Engineer: The target is the bacteriocin immunity protein from Companilactobacillus: MNRTDYEQVFEVVDDMYNSLSKNPDSDPDVLKVLITAATYLNNKKSSPQIIASKTVNGIMLANASNKTKLDQDNWNRLKQLLEFAKNGGPMNPTDFRAQF

The starting nanobody, numbered sequentially, is: QVQLVESGGGLVQAGGSLRLSCAASGSTFNIMMMGWYRQAPGKQRELVAAINIFSFPYYADSVKGRFTISRGNAKNTVYLQMNSLSVEDTAVYYCAAISAYQDPSGYYLFSFDYWGQGTQVTVSS

Predicted complex (target, then binder):
Amino acid sequence: MNRTDYEQVFEVVDDMYNSLSKNPDSDPDVLKVLITAATYLNNKKSSPQIIASKTVNGIMLANASNKTKLDQDNWNRLKQLLEFAKNGGPMNPTDFRAQF
Amino acid sequence: QVQLVESGGGLVQAGGSLRLSCAASGSTFNIMMMGWYRQAPGKQRELVAAINIFSFPYYADSVKGRFTISRGNAKNTVYLQMNSLSVEDTAVYYCAAISAYQDPSGYYLFSFDYWGQGTQVTVSS
Repeated sequence: MNRTDYEQVFEVVDDMYNSLSKNPDSDPDVLKVLITAATYLNNKKSSPQIIASKTVNGIMLANASNKTKLDQDNWNRLKQLLEFAKNGGPMNPTDFRAQF
Repeated sequence: QVQLVESGGGLVQAGGSLRLSCAASGSTFNIMMMGWYRQAPGKQRELVAAINIFSFPYYADSVKGRFTISRGNAKNTVYLQMNSLSVEDTAVYYCAAISAYQDPSGYYLFSFDYWGQGTQVTVSS
């Protein structure tokens, strides 16, 4: 049985959250973005590609603002989210926020 | 090293429009997001709009529906179309880029490493 795009993006988001939540130095704003992304994926509030794009934007803006870092595994997960976002095509500019 | 050059600022009457441009040159391969910040006198610099490398935009609530960020055909240029301008939009507008780096310990970080010189937007009543 093929996994849906929602399930594939959720797995990446969930893995990233579980990895980061174990580290007390993790950026709390990144964790909030990941919780929100998981909620949107479960409720199908947007396409998985839009959710992946919002998640990547939220993480990049939080890391840049708070000067926090990602390890290799979570960098690879961010790149996976970027690939899902890349396949989403253009969006209406008013439908996006760095925060959910 | 990346250089960002803004253009398109100026004086405009309230209700009018302006279009800002930002061209990036140099080693742009690690840029993940470009956008616009603004700073009015006596206020903190604030994010206005940003667009990632897949053309997915972000807007601050204060500009939503009035401003549109876009990328040029070449991915080294971003534009900010500013419509329905009011005096509260008066500020210096800065182009900025978020870059991704790996530090010596192998961690990855995002940083606001690159800023333009700023372009003045003045909205008269």

Every structure and binding effect discussed here is computed, not measured.

Round 1 makes Y58I/S111W, in CDR2 and CDR3. What happens?

Analyst: It is a poorer predicted binder, so the start remains the current lead. Binder position 58 trades target A98 for N57, and the bulky W111 reaches target K67, where serine only grazed A64. Framework L47 loses target L61. Neither change can be blamed alone.

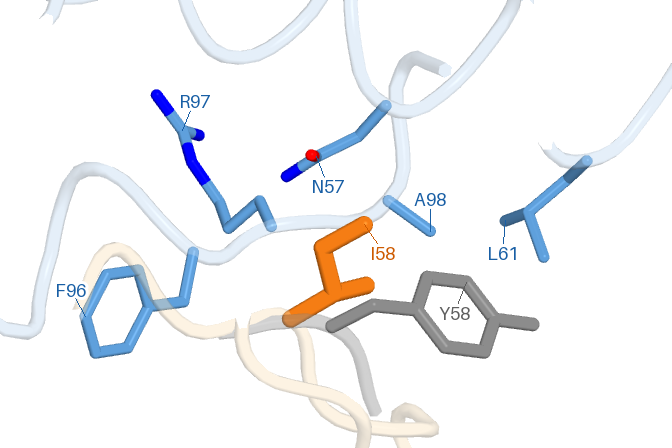
Y58I near target N57 and A98, with the old side chain gray, the new one orange and target residues blue. The close-ups each come from a single predicted structure, whose polar contacts are dashed; the discussion ignores those that don't recur across predictions.

Engineer: What about M33L/F110L, in CDR1 and CDR3?

Analyst: Predicted binding is about level, and the lead stays. Binder position 33 keeps target L61 and swaps N57 for M60. Binder F110 lay against target M60, N63, A64, W75 and L78, whereas L110 makes a backbone hydrogen bond with target T68. New contacts elsewhere may offset the lost packing.

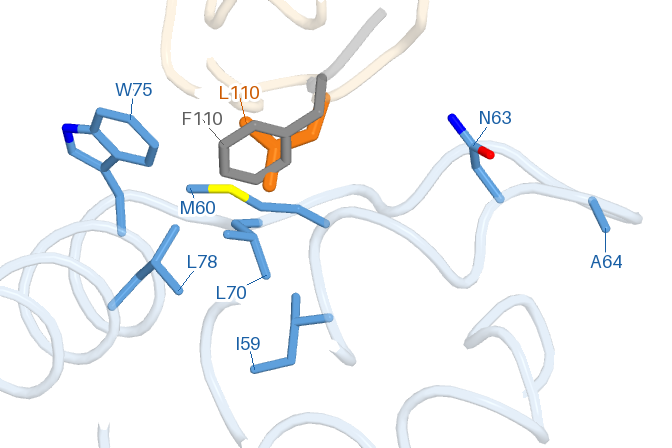
F110L among target M60, A64, W75 and L78.

Engineer: And P57A, in CDR2?

Analyst: The model sees little difference, so it is not kept. The binder's proline rested on target F96, while alanine just brushes Q99, suggesting the F96 contact is dispensable.

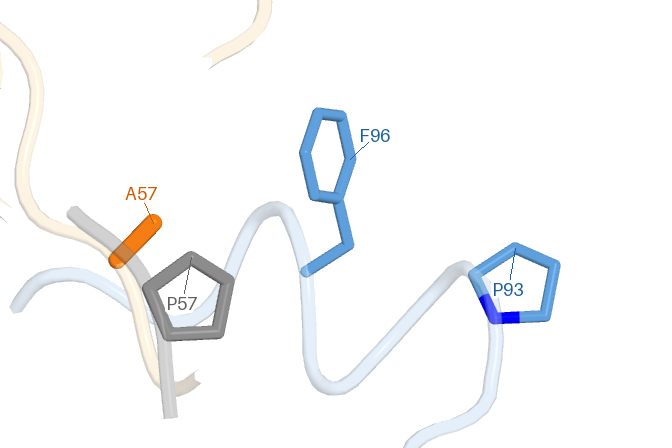
P57A beside target P93 and F96.

Engineer: Round 4 tries I98W/Y108T, both in CDR3.

Analyst: That is less likely to bind, by the model. In the lead, binder I98 touches target A64, while binder Y108 lies against target Q72 and W75 and hydrogen-bonds to Q72 and the L70 backbone. The variant cannot be placed reliably, so crowding by tryptophan and loss of the tyrosine ring are only possible causes.

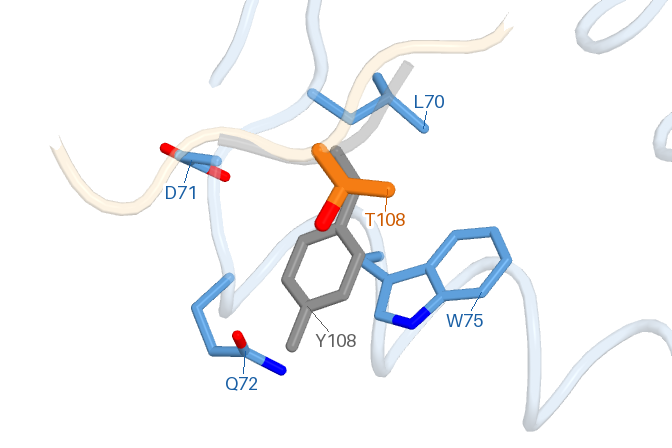
Y108T near target L70, Q72 and W75.

Engineer: How does Y108E/F112Y fare, in the same loop?

Analyst: It is a far poorer predicted binder. Again no trustworthy arrangement emerges. Putting a charge where a ring met target W75 could be costly, as could adding a hydroxyl near target A64, but the effects are not separated.

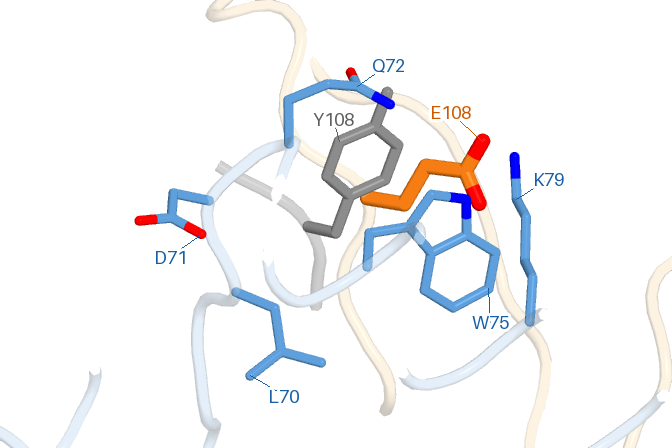
Y108E with target Q72, W75 and K79.

Engineer: What does N52I/F56L do in CDR2?

Analyst: It leaves the likelihood of binding about the same in the model. Binder position 52 exchanges its hydrogen bond to target N57 for packing against V56, N57 and M60. Binder L56 keeps target M91, reaches I50 and makes a backbone hydrogen bond with S53. Gains and losses seem to balance, and the lead stays.

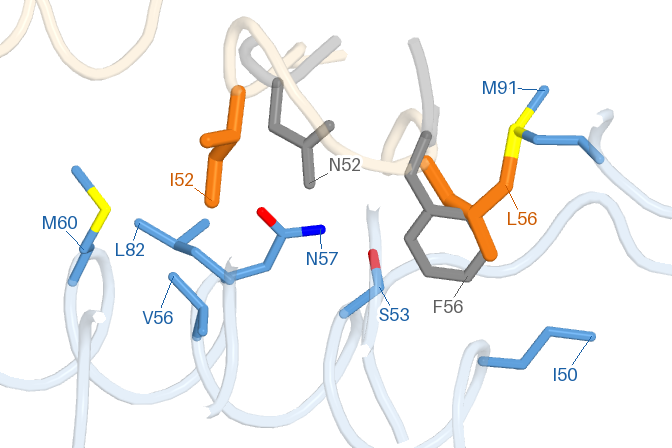
N52I/F56L among target I50, S53, N57 and M91.

Engineer: And N52D alone?

Analyst: Predicted binding again holds level, so the start still leads. Aspartate loses the hydrogen bond and only skims target S53 and N57, while binder Y58 picks up target N57. That bond appears replaceable.

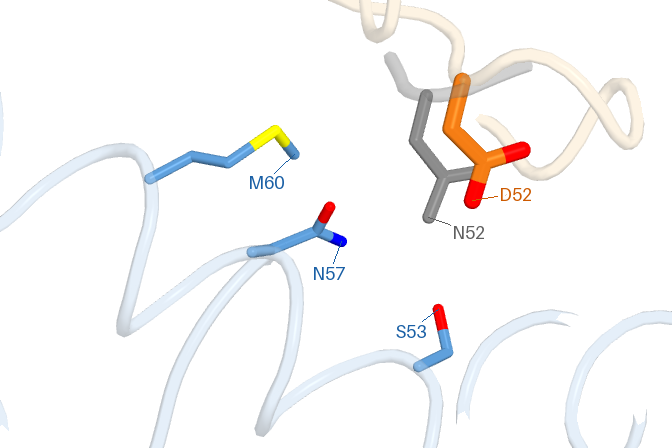
N52D near target S53, N57 and M60.

Engineer: Round 8 makes Y108F/F112L in CDR3.

Analyst: This is far more likely to bind, by the model, and becomes the current lead. Binder F108 gives up the hydrogen bond to target Q72 but keeps the packing against Q72 and W75 and the L70 backbone bond. The smaller binder L112 still meets target A64, and the nanobody shifts. It may sit more comfortably, though the contacts do not explain so large a gain.

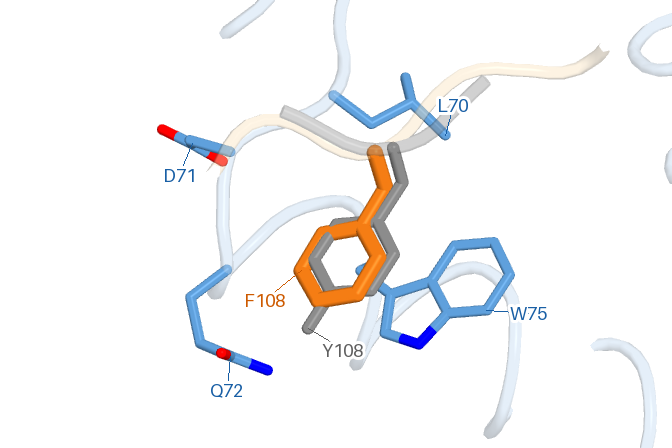
Y108F beside target L70, Q72 and W75.

Engineer: What about the neighbouring Y107E, on that lead?

Analyst: The result is a poorer predicted binder. Binder Y107 spans target K69 and D71, whereas glutamate keeps only K69 and the pose moves. An acid might suit the lysine, but it lacks the ring's broad surface and may be repelled by the aspartate.

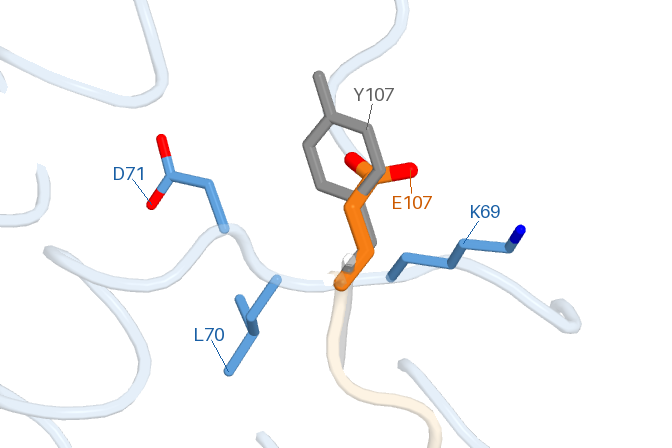
Y107E near target K69 and D71.

Engineer: Round 10 pairs CDR2 and CDR3 changes, F54I/L109Y.

Analyst: It is a better predicted binder, and both changes carry forward. Binder I54 retains target L82 and K86 and adds A85, so a branched aliphatic side chain may fit that helix well. Binder Y109 contacts target K69, as leucine did. The pose also adjusts, and neither change can take sole credit.

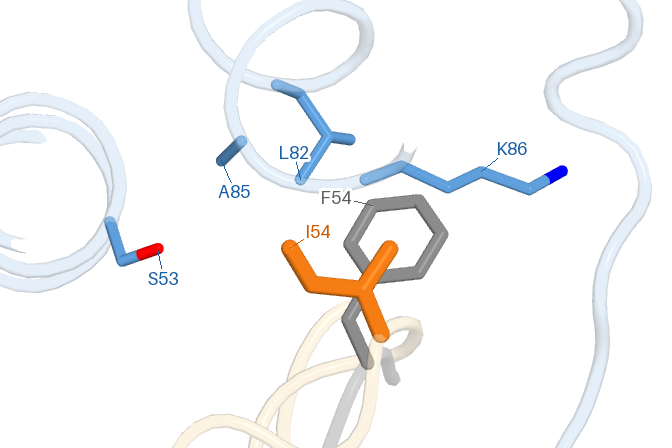
F54I with target L82, A85 and K86.

Engineer: What does F110L do by itself here?

Analyst: By the model it is about as likely to bind, so the lead keeps F110. Leucine loses target L78 but still covers M60, N63, A64 and W75 as the binder resettles. A smaller hydrophobic side chain seems sufficient for this patch.

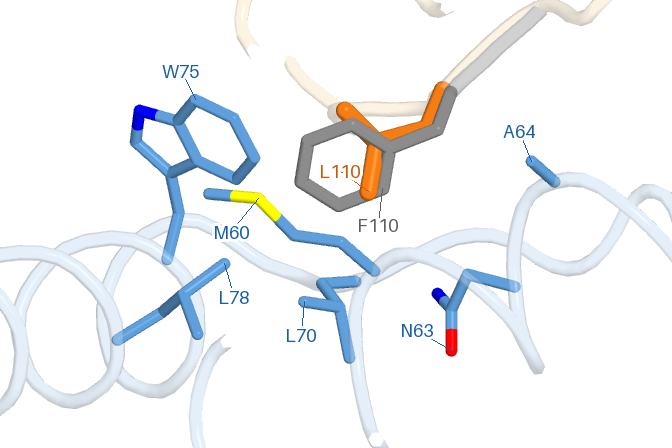
F110L beside target M60, N63, A64, W75 and L78.

Engineer: And P57A/F108M?

Analyst: Binding becomes less likely, by the model. Binder position 57 hardly meets target N57 either way. Binder M108 holds target W75 and the L70 backbone but loses Q72. Binder Q102 gains a hydrogen bond to target Q72, while binder A100 leaves target W75. Since P57A was neutral earlier, the missing ring is the likelier cause, though the background differs.

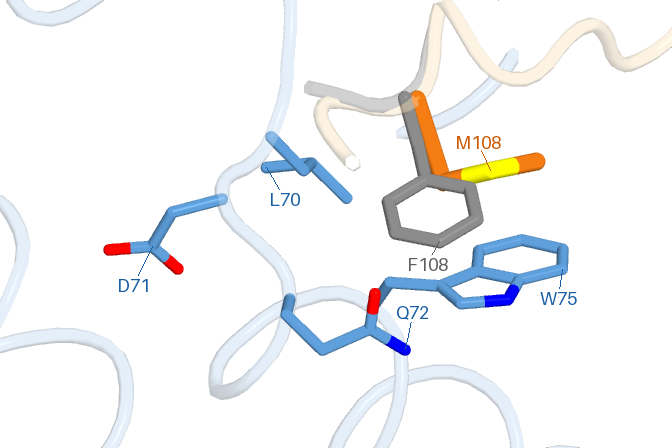
F108M near target L70, Q72 and W75.

Engineer: Round 13 is Y58T, in CDR2.

Analyst: That gives a better predicted binder and a new lead. Tyrosine only grazed target N57, whereas threonine hydrogen-bonds to it and rests against L61. Its hydroxyl and methyl plausibly suit these adjacent polar and nonpolar residues. Binder I98 and L112 also gain contact with target L61 and A64, respectively.

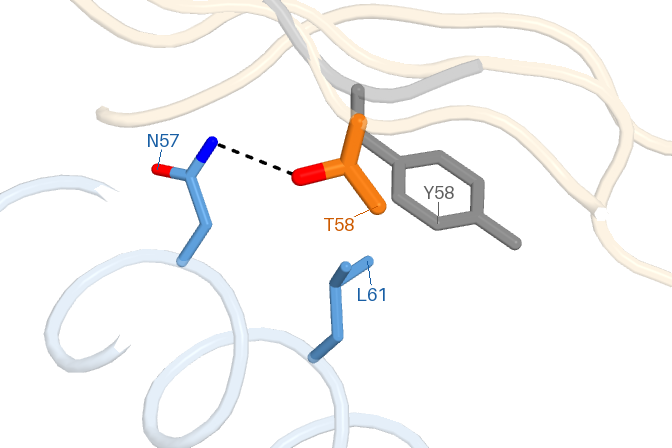
Y58T with target N57 and L61.

Engineer: What if F108Y restores the tyrosine?

Analyst: Predicted binding is essentially unchanged, and F108 stays. The hydrogen bond to target Q72 returns, while binder L112 loses target A64. Either ring seems to serve, which points toward F112L as the source of round 8's gain, although that change is not tested alone.

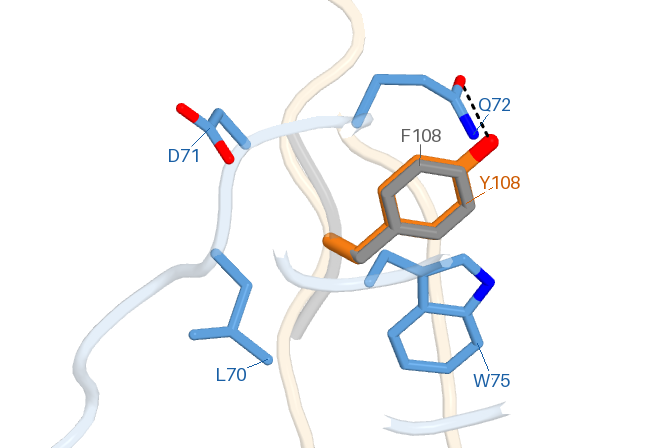
F108Y beside target L70, Q72 and W75.

Engineer: How about I53D/P57S, in CDR2?

Analyst: The model rates it less likely to bind. Binder I53 lies against target F100, but aspartate loses that and scarcely reaches L82. Serine, like proline, only brushes target N57. Replacing a hydrophobic partner of that ring with a charge is the probable cost, though it is not isolated.

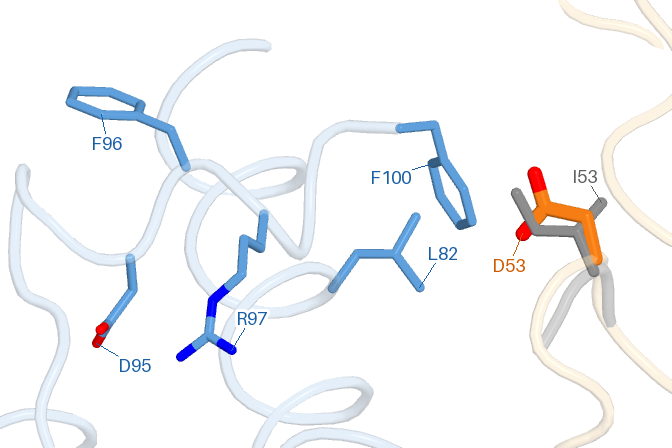
I53D near target L82, D95 and F100.

Engineer: And F29E/I31Q, in CDR1?

Analyst: It is neither a better nor a poorer predicted binder, so the lead stands. Binder F29 only skimmed target A98, and binder I31 touched target F100. Neither replacement holds a steady contact. The pose shifts and framework R71 moves away from target R97, so relief of their like-charge repulsion may compensate.

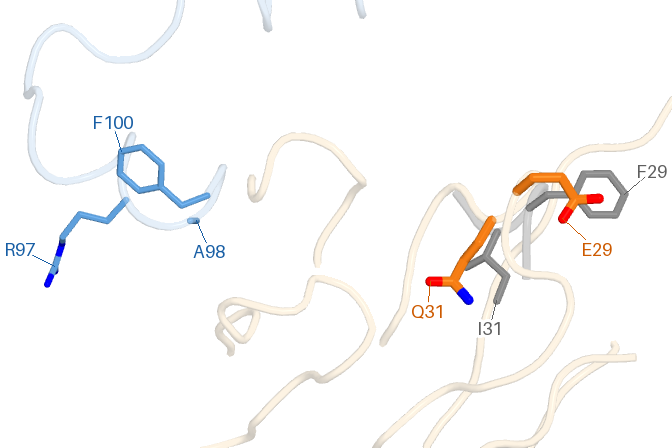
F29E/I31Q near target R97, A98 and F100.

Engineer: Which design is best overall?

Analyst: The round 13 design, carrying F54I/Y58T/Y108F/L109Y/F112L. It is a far better predicted binder than the start, with a confidently modelled interface.

Its sequence is: QVQLVESGGGLVQAGGSLRLSCAASGSTFNIMMMGWYRQAPGKQRELVAAINIISFPTYADSVKGRFTISRGNAKNTVYLQMNSLSVEDTAVYYCAAISAYQDPSGYFYFSLDYWGQGTQVTVSS

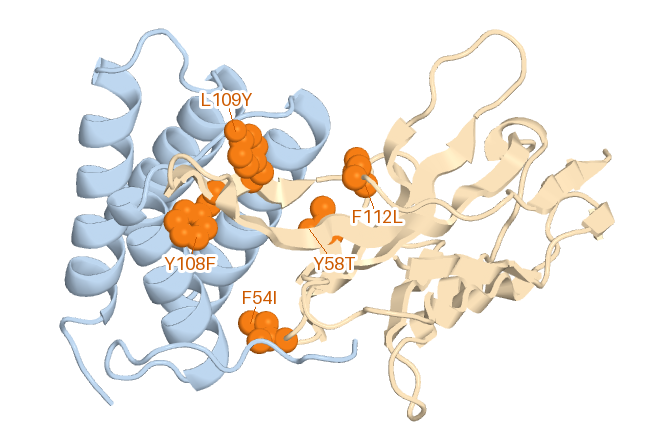
The final complex, with the target pale blue, the binder pale orange and side chains that differ from the start as orange spheres.

Engineer: What does this target want from a binder?

Analyst: The predictions favor hydrophobic coverage of its helices, with well-placed polar contacts. In CDR3, that means phenylalanine or tyrosine at binder 108 against target Q72 and W75, with a backbone bond to L70. They favor tyrosine at binder 107 across target K69 and D71, and accept phenylalanine or leucine at binder 110 against target M60, A64 and W75. Leucine at binder 112, by target A64, is probably preferred.

In CDR2, they favor a small hydrogen-bonding threonine at binder 58, by target N57 and L61, and probably a hydrophobic residue at binder 53 for target F100. Binder I54 and Y109 are supported as a pair, while binder positions 29, 31, 52 and 57 tolerate some substitution.

They disfavor glutamate at binder 107. Variants that remove the ring at binder 108, put aspartate at 53, or place tryptophan at 98 or 111 also fare worse, though each of those warnings comes from paired changes.